# Fitting a nanobody to a PAAR domain-containing protein

This site on a PAAR domain-containing protein from Burkholderiaceae posed a problem of mixed chemistry. Its strands and loops placed methionine, leucines and prolines beside histidine, glutamine and side chains of both charges, so a binder had to cover nonpolar surface while accommodating polar groups.

Target sequence: MSKALVCDGDPTTTGGRVIAAVSSMYDGDRRIALDHEMATCTKCPGEHPIQGSGTDMQEDGRSCVLDGDLVLCPCGANHVKAGSSSGCSTV

Starting nanobody (VHH): QLQLVESGGGLVQAGGSLRLSCTASGSTRAMGWFRQGPGKEREFVAVINVGTGYIYYVDSVKGRFTISRDNAKNTLYLQMNSLKSEDTAVYYCAAVDDSPEPVLYWGKGTRVTVSS

Here is the predicted structure of the unmutated complex.
């Protein structure tokens, strides 16, 4: 089963949010997040880079971010979650 | 269990250089460095995506630190040049495992002290 793409504003498992501002790719009105774009974490102050695993869809050498990808927070437990209305996934 | 072994820390004068190493025991999706200075929270320093080769640095080290990886040895390096007292920290190797539910693994850390 392919994993859903993660977009700007999608939640994280620690109660944070994805901040995608760089990609020129959209799912509806919301930018698709790329490798090393940021997310917040309720346990770790500030913004932290996301480790995107979606090598099948890239922009400028940066993989897309998929459901369940890890946010590089010091807590080590923060994962992004694709929104329930995500219209795209990788194959 | 993925294991990470760091080396290369030490005491160095400001303006000097150090090279840190970290060897991983298994497959990784990404490898990188964090650091924790005295009285501070652990912070991101740099990462390399193993599959794409994409590299990202925190702004404060850009131009002074270079991350690289030797795939044959499964070893990550951090070349630290133009060191400042603000770079004093325990440096932790970190890796994202190559699994469907990735987790972040940590090394034990290697201490870098930059004296003026």
């Amino acid at each position: 089963m392919s994993k859903a793409l993660v977009c700007d504003g999608d939640p994280t498992t620690t109660g944070g949010r994805v901040i995608a501002a760089v990609s020129s790719m959209y799912d509806g009105d919301r930018r698709i997040a790329l490798d090393h774009e940021m997310a917040t974490c309720t346990k770790c102050p500030g913004e932290h880079p996301i480790q995107g695993s979606g090598t099948d869809m890239q922009e400028d050498g940066r993989s897309c971010v998929l459901d369940g990808d890890l946010v590089l927070c010091p807590c080590g437990a923060n994962h992004v979650k694709a929104g329930s209305s995500s219209g795209c996934s990788t194959v | 269990q993925l294991q990470l072994v760091e080396s290369g820390g030490g005491l160095v004068q400001a303006g000097g250089s150090l090279r840190l190493s970290c060897t991983a025991s298994g497959s990784t999706r990404a490898m990188g460095w964090f650091r924790q200075g005295p009285g501070k929270e652990r912070e991101f320093v740099a990462v390399i995506n193993v599959g794409t080769g994409y590299i990202y640095y925190v702004d404060s080290v850009k131009g002074r630190f270079t991350i690289s990886r030797d795939n044959a040895k499964n070893t990550l390096y951090l070349q630290m040049n133009s060191l400042k007292s603000e770079d004093t920290a325990v440096y932790y190797c970190a890796a994202v495992d190559d699994s469907p539910e990735p987790v972040l693994y940590w090394g034990k850390g290697t201490r870098v002290t930059v004296s003026s």

All structures and binding outcomes here were computed rather than measured. Residues were numbered sequentially along each chain, without an antibody numbering scheme. Each variant was built on, and compared with, the best design so far.

## Variant 1: Tyr56Arg

Binder Tyr56 lay against target His36, Met38 and Pro49. Arginine in its place was predicted to boost binding greatly and was carried forward.

Arg56 stayed against His36 and Met38 and added a hydrogen bond to the His36 backbone. That bond probably outweighed the cost of approaching the like-charged target Arg62. Contacts also shifted elsewhere, with binder Phe44 reaching target Met38 and binder Val47 exchanging target Leu72 for Pro49.

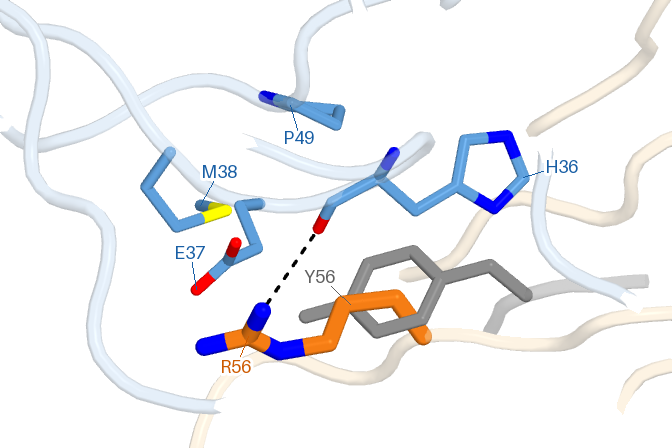
Tyr56Arg beside target His36, Glu37, Met38 and Pro49, with the old side chain gray, the new one orange and target residues blue. Each close-up shows one of several predicted models, with close polar atoms joined by dashes; the text follows the consensus of the predictions, so the two can differ.

## Variant 2: Ile48Leu/Arg56Tyr

Binder Ile48 only grazed target His36, while Arg56 bonded to that residue's backbone. Together, the substitutions were predicted to diminish binding sharply and were dropped.

Leu48 made no consistent contact, and Tyr56 regained its original neighbors without the hydrogen bond. Undoing the previous gain was the likeliest cause, though this variant did not separate the two changes.

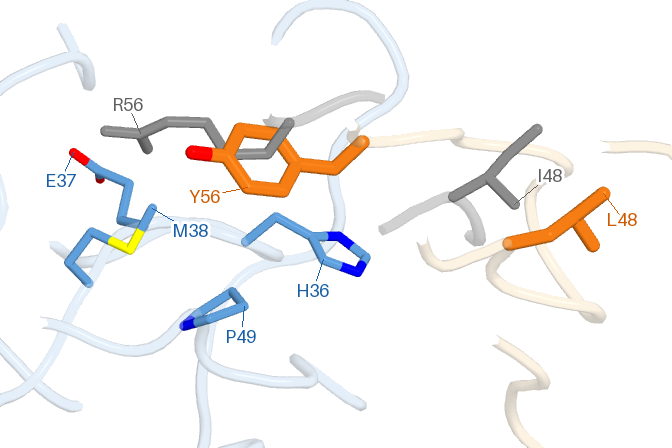
Ile48Leu/Arg56Tyr with target His36, Glu37, Met38 and Pro49.

## Variant 3: Val47Ser

Binder Val47 rested against target His36 and Pro49. Serine left predicted binding about the same, and valine was retained.

Ser47 hydrogen-bonded to target His36, while binder Tyr54 lost its backbone bond to that residue. The new polar contact may have roughly offset the losses.

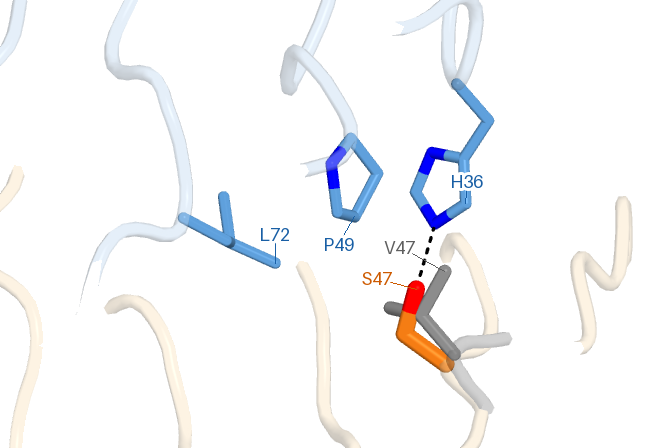
Val47Ser with target His36, Pro49 and Leu72.

## Variant 4: Leu104Arg

Binder Leu104 made a nonpolar contact with target Leu72. Arginine was predicted to diminish binding severely and was not kept.

The nanobody could no longer be placed reliably, so no new contacts could be read. A long, charged side chain plausibly suited this hydrophobic patch poorly.

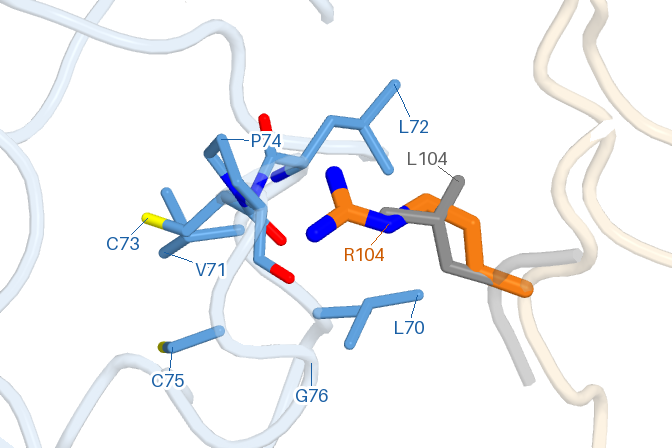
Leu104Arg laid onto the earlier design's pose, beside target Leu70 through Gly76.

## Variant 5: Tyr54Phe

Binder Tyr54 leaned on target His36 and Arg62, hydrogen-bonding to the first through its backbone and to the second through its hydroxyl. Removing the hydroxyl made little difference to predicted binding, and tyrosine stayed.

Phe54 preserved everything except the bond to Arg62, which therefore appeared dispensable.

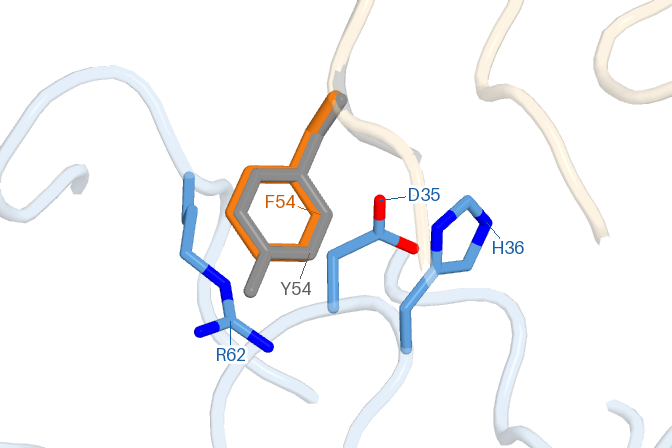
Tyr54Phe with target Asp35, His36 and Arg62.

## Variant 6: Asn49Thr/Pro102Phe

Binder Asn49 hydrogen-bonded to target Asp35, and binder Pro102 brushed target Leu70. The pair of substitutions was predicted to diminish binding greatly and was discarded.

No dependable model of the complex emerged. Threonine may have been too short to reach Asp35, but replacing a rigid proline could also have disturbed the binder's loop.

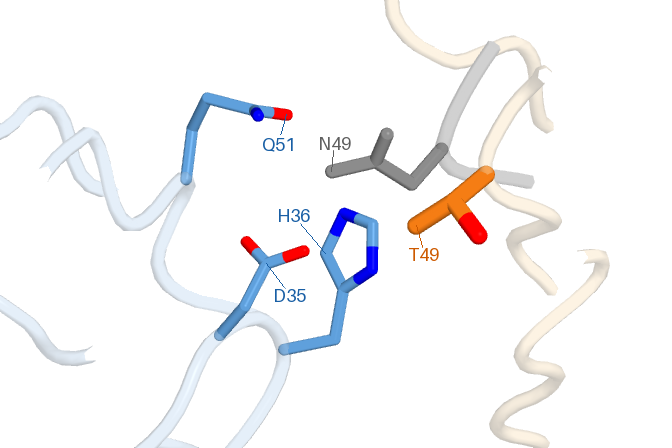
Asn49Thr with target Asp35, His36 and Gln51.

## Variant 7: Asn49Lys/Val103Met

This variant changed binder Asn49, the partner of target Asp35, along with binder Val103, which scarcely reached target Leu70. Predicted binding diminished steeply, and neither substitution was kept.

The binding arrangement was again uncertain. Lysine can pair with aspartate, but perhaps could not reproduce the geometry of the compact amide. A contribution from Met103 could not be excluded.

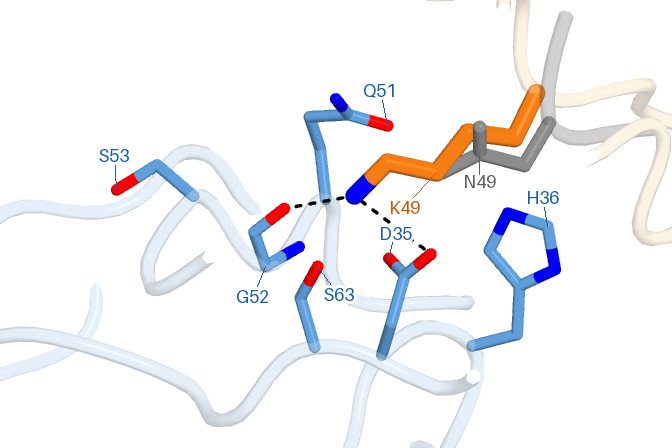
Asn49Lys with target Asp35, His36, Gln51 and nearby residues.

## Variant 8: Arg56Ile

Binder Arg56 contacted target His36 and Met38 and bonded to the His36 backbone. Isoleucine was predicted to diminish binding, so arginine remained.

Ile56 touched only His36. Shorter and without a side-chain donor, it gave up both the hydrogen bond and Met38, which probably explained the decline.

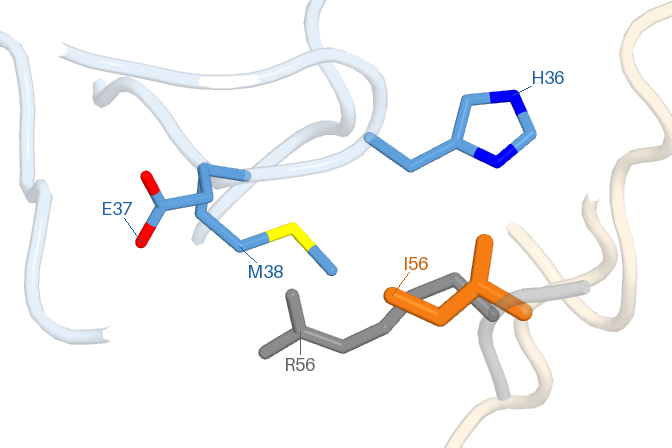
Arg56Ile with target His36, Glu37 and Met38.

## Variant 9: Tyr54Asn

The ring of binder Tyr54 lay across target His36 and Arg62. With asparagine, predicted binding was essentially unchanged, and the substitution was not adopted.

Asn54 hydrogen-bonded to target His36 and to both the side chain and backbone of target Asp35, while still touching Arg62. These polar contacts apparently compensated for the ring without improving on it.

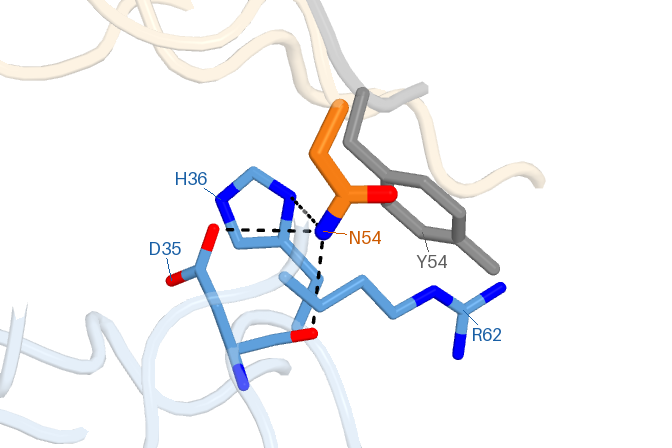
Tyr54Asn with target Asp35, His36 and Arg62.

## Variant 10: Asn49Leu

Here binder Asn49, bonded to target Asp35, was replaced alone. Leucine was predicted to diminish binding drastically and was rejected.

The complex could not be modelled with confidence. Leucine resembles asparagine in size but has no polar group, suggesting that the bond to Asp35 mattered. Losing asparagine could thus have been enough to account for variants 6 and 7.

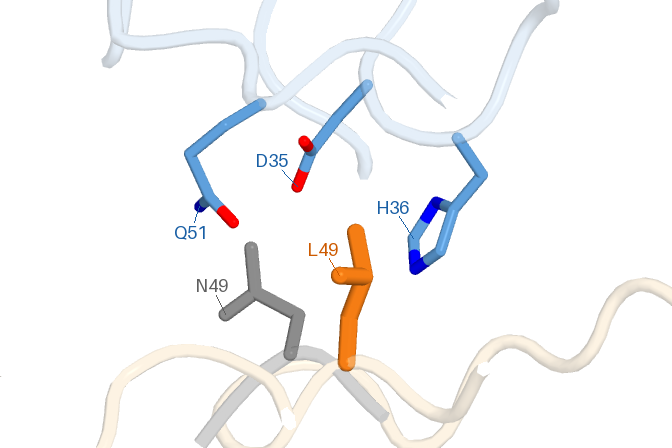
Asn49Leu with target Asp35, His36 and Gln51.

## Variant 11: Ala30Tyr

Binder Ala30 made only glancing contact with target Gln51. Tyrosine was predicted to diminish binding strongly, and alanine stayed.

Tyr30 pressed against target Asp35, His36 and Gln51 and hydrogen-bonded to Asp35 and the target Gly52 backbone, while binder Val96 lost target Leu72. The added contacts did not explain the result. Possibly the large ring crowded the area where binder Asn49 met Asp35.

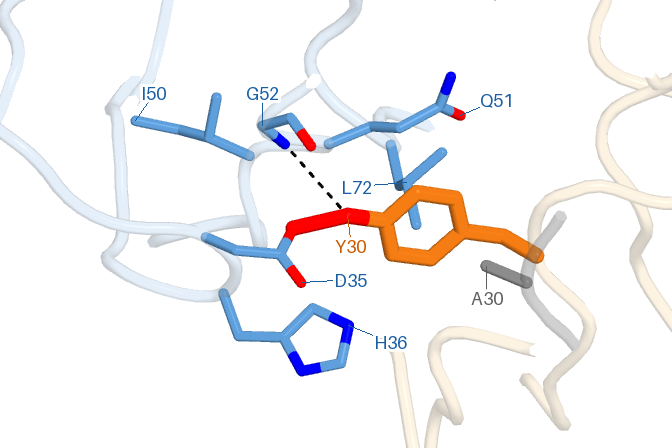
Ala30Tyr with target Asp35, His36, Gln51, Gly52 and nearby residues.

## Variant 12: Arg56Phe

Phenylalanine replaced binder Arg56, which lay along target Met38 and bonded to the target His36 backbone. The change was predicted to diminish binding greatly and was set aside.

Phe56 touched target His36, Met38 and Pro49, as tyrosine had. Both aromatics and isoleucine lacked the backbone bond and fell behind arginine, supporting the inference that nonpolar contact could not replace it.

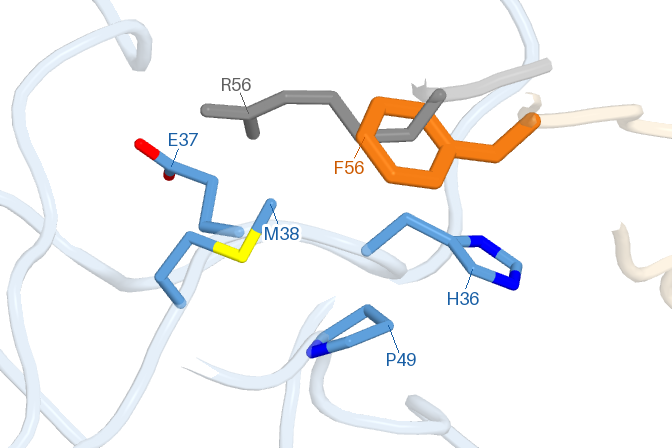
Arg56Phe with target His36, Glu37, Met38 and Pro49.

## Variant 13: Arg29Leu/Ala30Ser

Binder Arg29 and Ala30 each skimmed target Gln51. This combination was predicted to boost binding and became the best design so far.

Leu29 settled against Gln51, and Ser30 hydrogen-bonded to target His36 and Gln51, although binder Tyr54 lost its backbone bond to His36. Serine may have supplied a polar group without tyrosine's bulk, and leucine a closer fit. Neither was tested alone, so the credit could not be divided.

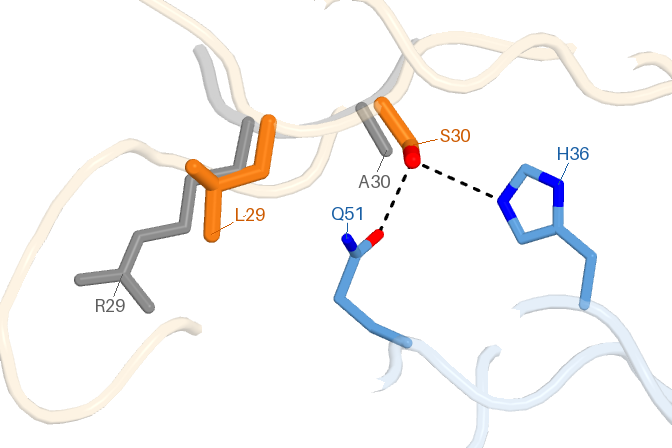
Arg29Leu/Ala30Ser with target His36 and Gln51.

## Variant 14: Asp98Arg

Binder Asp98 had no persistent partner on the target. Reversing its charge left predicted binding about level, and aspartate was retained.

Arg98 found no partner either, consistent with a position outside the interface.

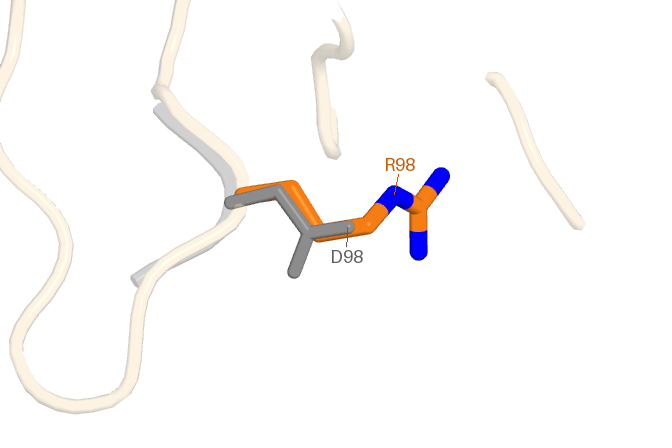
Asp98Arg, with no target residue near enough to draw.

## Variant 15: Ile48Leu

Binder Ile48 was in marginal contact with target His36. Leucine had no appreciable effect on predicted binding and was not carried forward.

Leu48 touched His36 just as lightly. Although tested in a newer background, this strengthened the case that Arg56Tyr had caused the loss in variant 2.

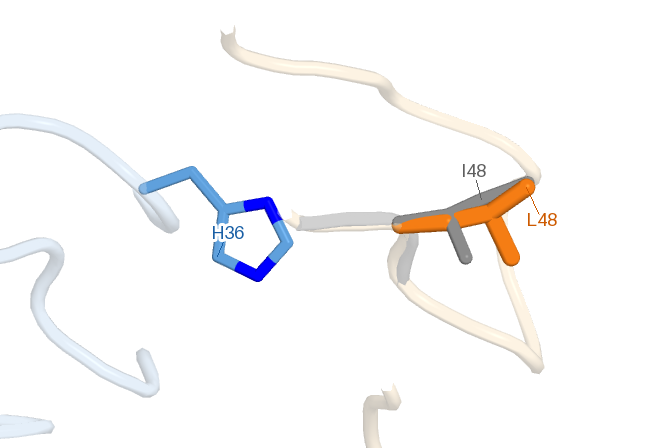
Ile48Leu with target His36.

## Variant 16: Ile48Leu/Gly51Arg

Binder Ile48 grazed target His36, and binder Gly51 made no regular contact. Predicted binding held roughly steady with both replaced, leaving the best design so far unchanged.

Leu48 remained peripheral, while Arg51 formed a hydrogen bond to target Ser63. Such a bond may gain little when water competes for it and a flexible side chain must be held still.

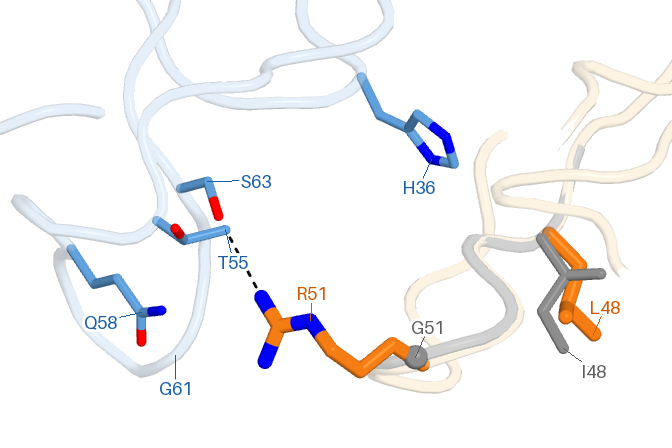
Ile48Leu/Gly51Arg with target His36, Thr55, Gln58, Gly61 and Ser63.

## Variant 17: Tyr54Arg/Leu104Ile

Binder Tyr54 contacted target His36 and hydrogen-bonded to target Arg62, while binder Leu104 sat against target Leu72. The double substitution was predicted to diminish binding sharply and was dropped.

Arg54 bonded to the target Asp60 backbone but brought its positive charge against Arg62. Ile104 touched target Leu70 and Leu72. Repulsion was a plausible cause, since uncharged replacements at position 54 had been tolerated, but isoleucine's different branching could also have contributed.

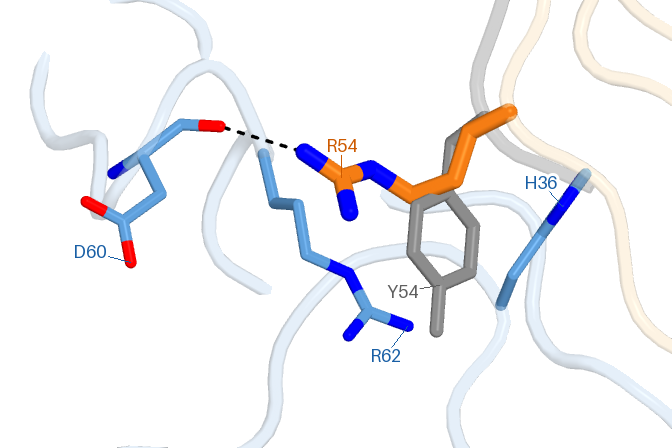
Tyr54Arg with target His36, Asp60 and Arg62.

## The resulting design: Arg29Leu/Ala30Ser/Tyr56Arg

Variant 13 was the best overall. Its substitutions together were predicted to boost binding greatly over the starting nanobody, and its interface was modelled with moderate confidence.

Final sequence: QLQLVESGGGLVQAGGSLRLSCTASGSTLSMGWFRQGPGKEREFVAVINVGTGYIRYVDSVKGRFTISRDNAKNTLYLQMNSLKSEDTAVYYCAAVDDSPEPVLYWGKGTRVTVSS

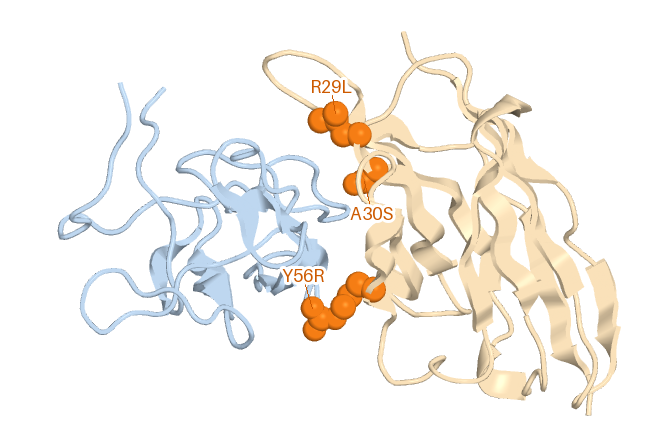
The whole final complex, with the target pale blue, the binder pale orange and side chains differing from the start as orange spheres.

## What this target wanted from a binder

The predictions favored well-placed hydrogen bonds around target Asp35, His36 and Gln51. On the binder, this meant asparagine at 49 for Asp35, arginine at 56 for the His36 backbone, and leucine at 29 paired with a small, polar serine at 30 beside Gln51.

Nonpolar contacts completed the modelled interface. Binder Phe44 and Val47 covered the target's Met38 and Pro49 region, and binder Phe34, Val96, Leu104 and Trp106 covered its Leu70, Leu72 and Pro74 patch, though most of these positions were never varied. Binder position 47 also accepted serine, and 54 accepted phenylalanine or asparagine, while the changes at 48, 51 and 98 offered no clear gain.

The predictions disfavored replacing binder Asn49, putting aromatic or aliphatic side chains at 56, and placing bulky tyrosine at 30 or arginine at 104. Less certainly, they also argued against a positive charge at 54, beside target Arg62.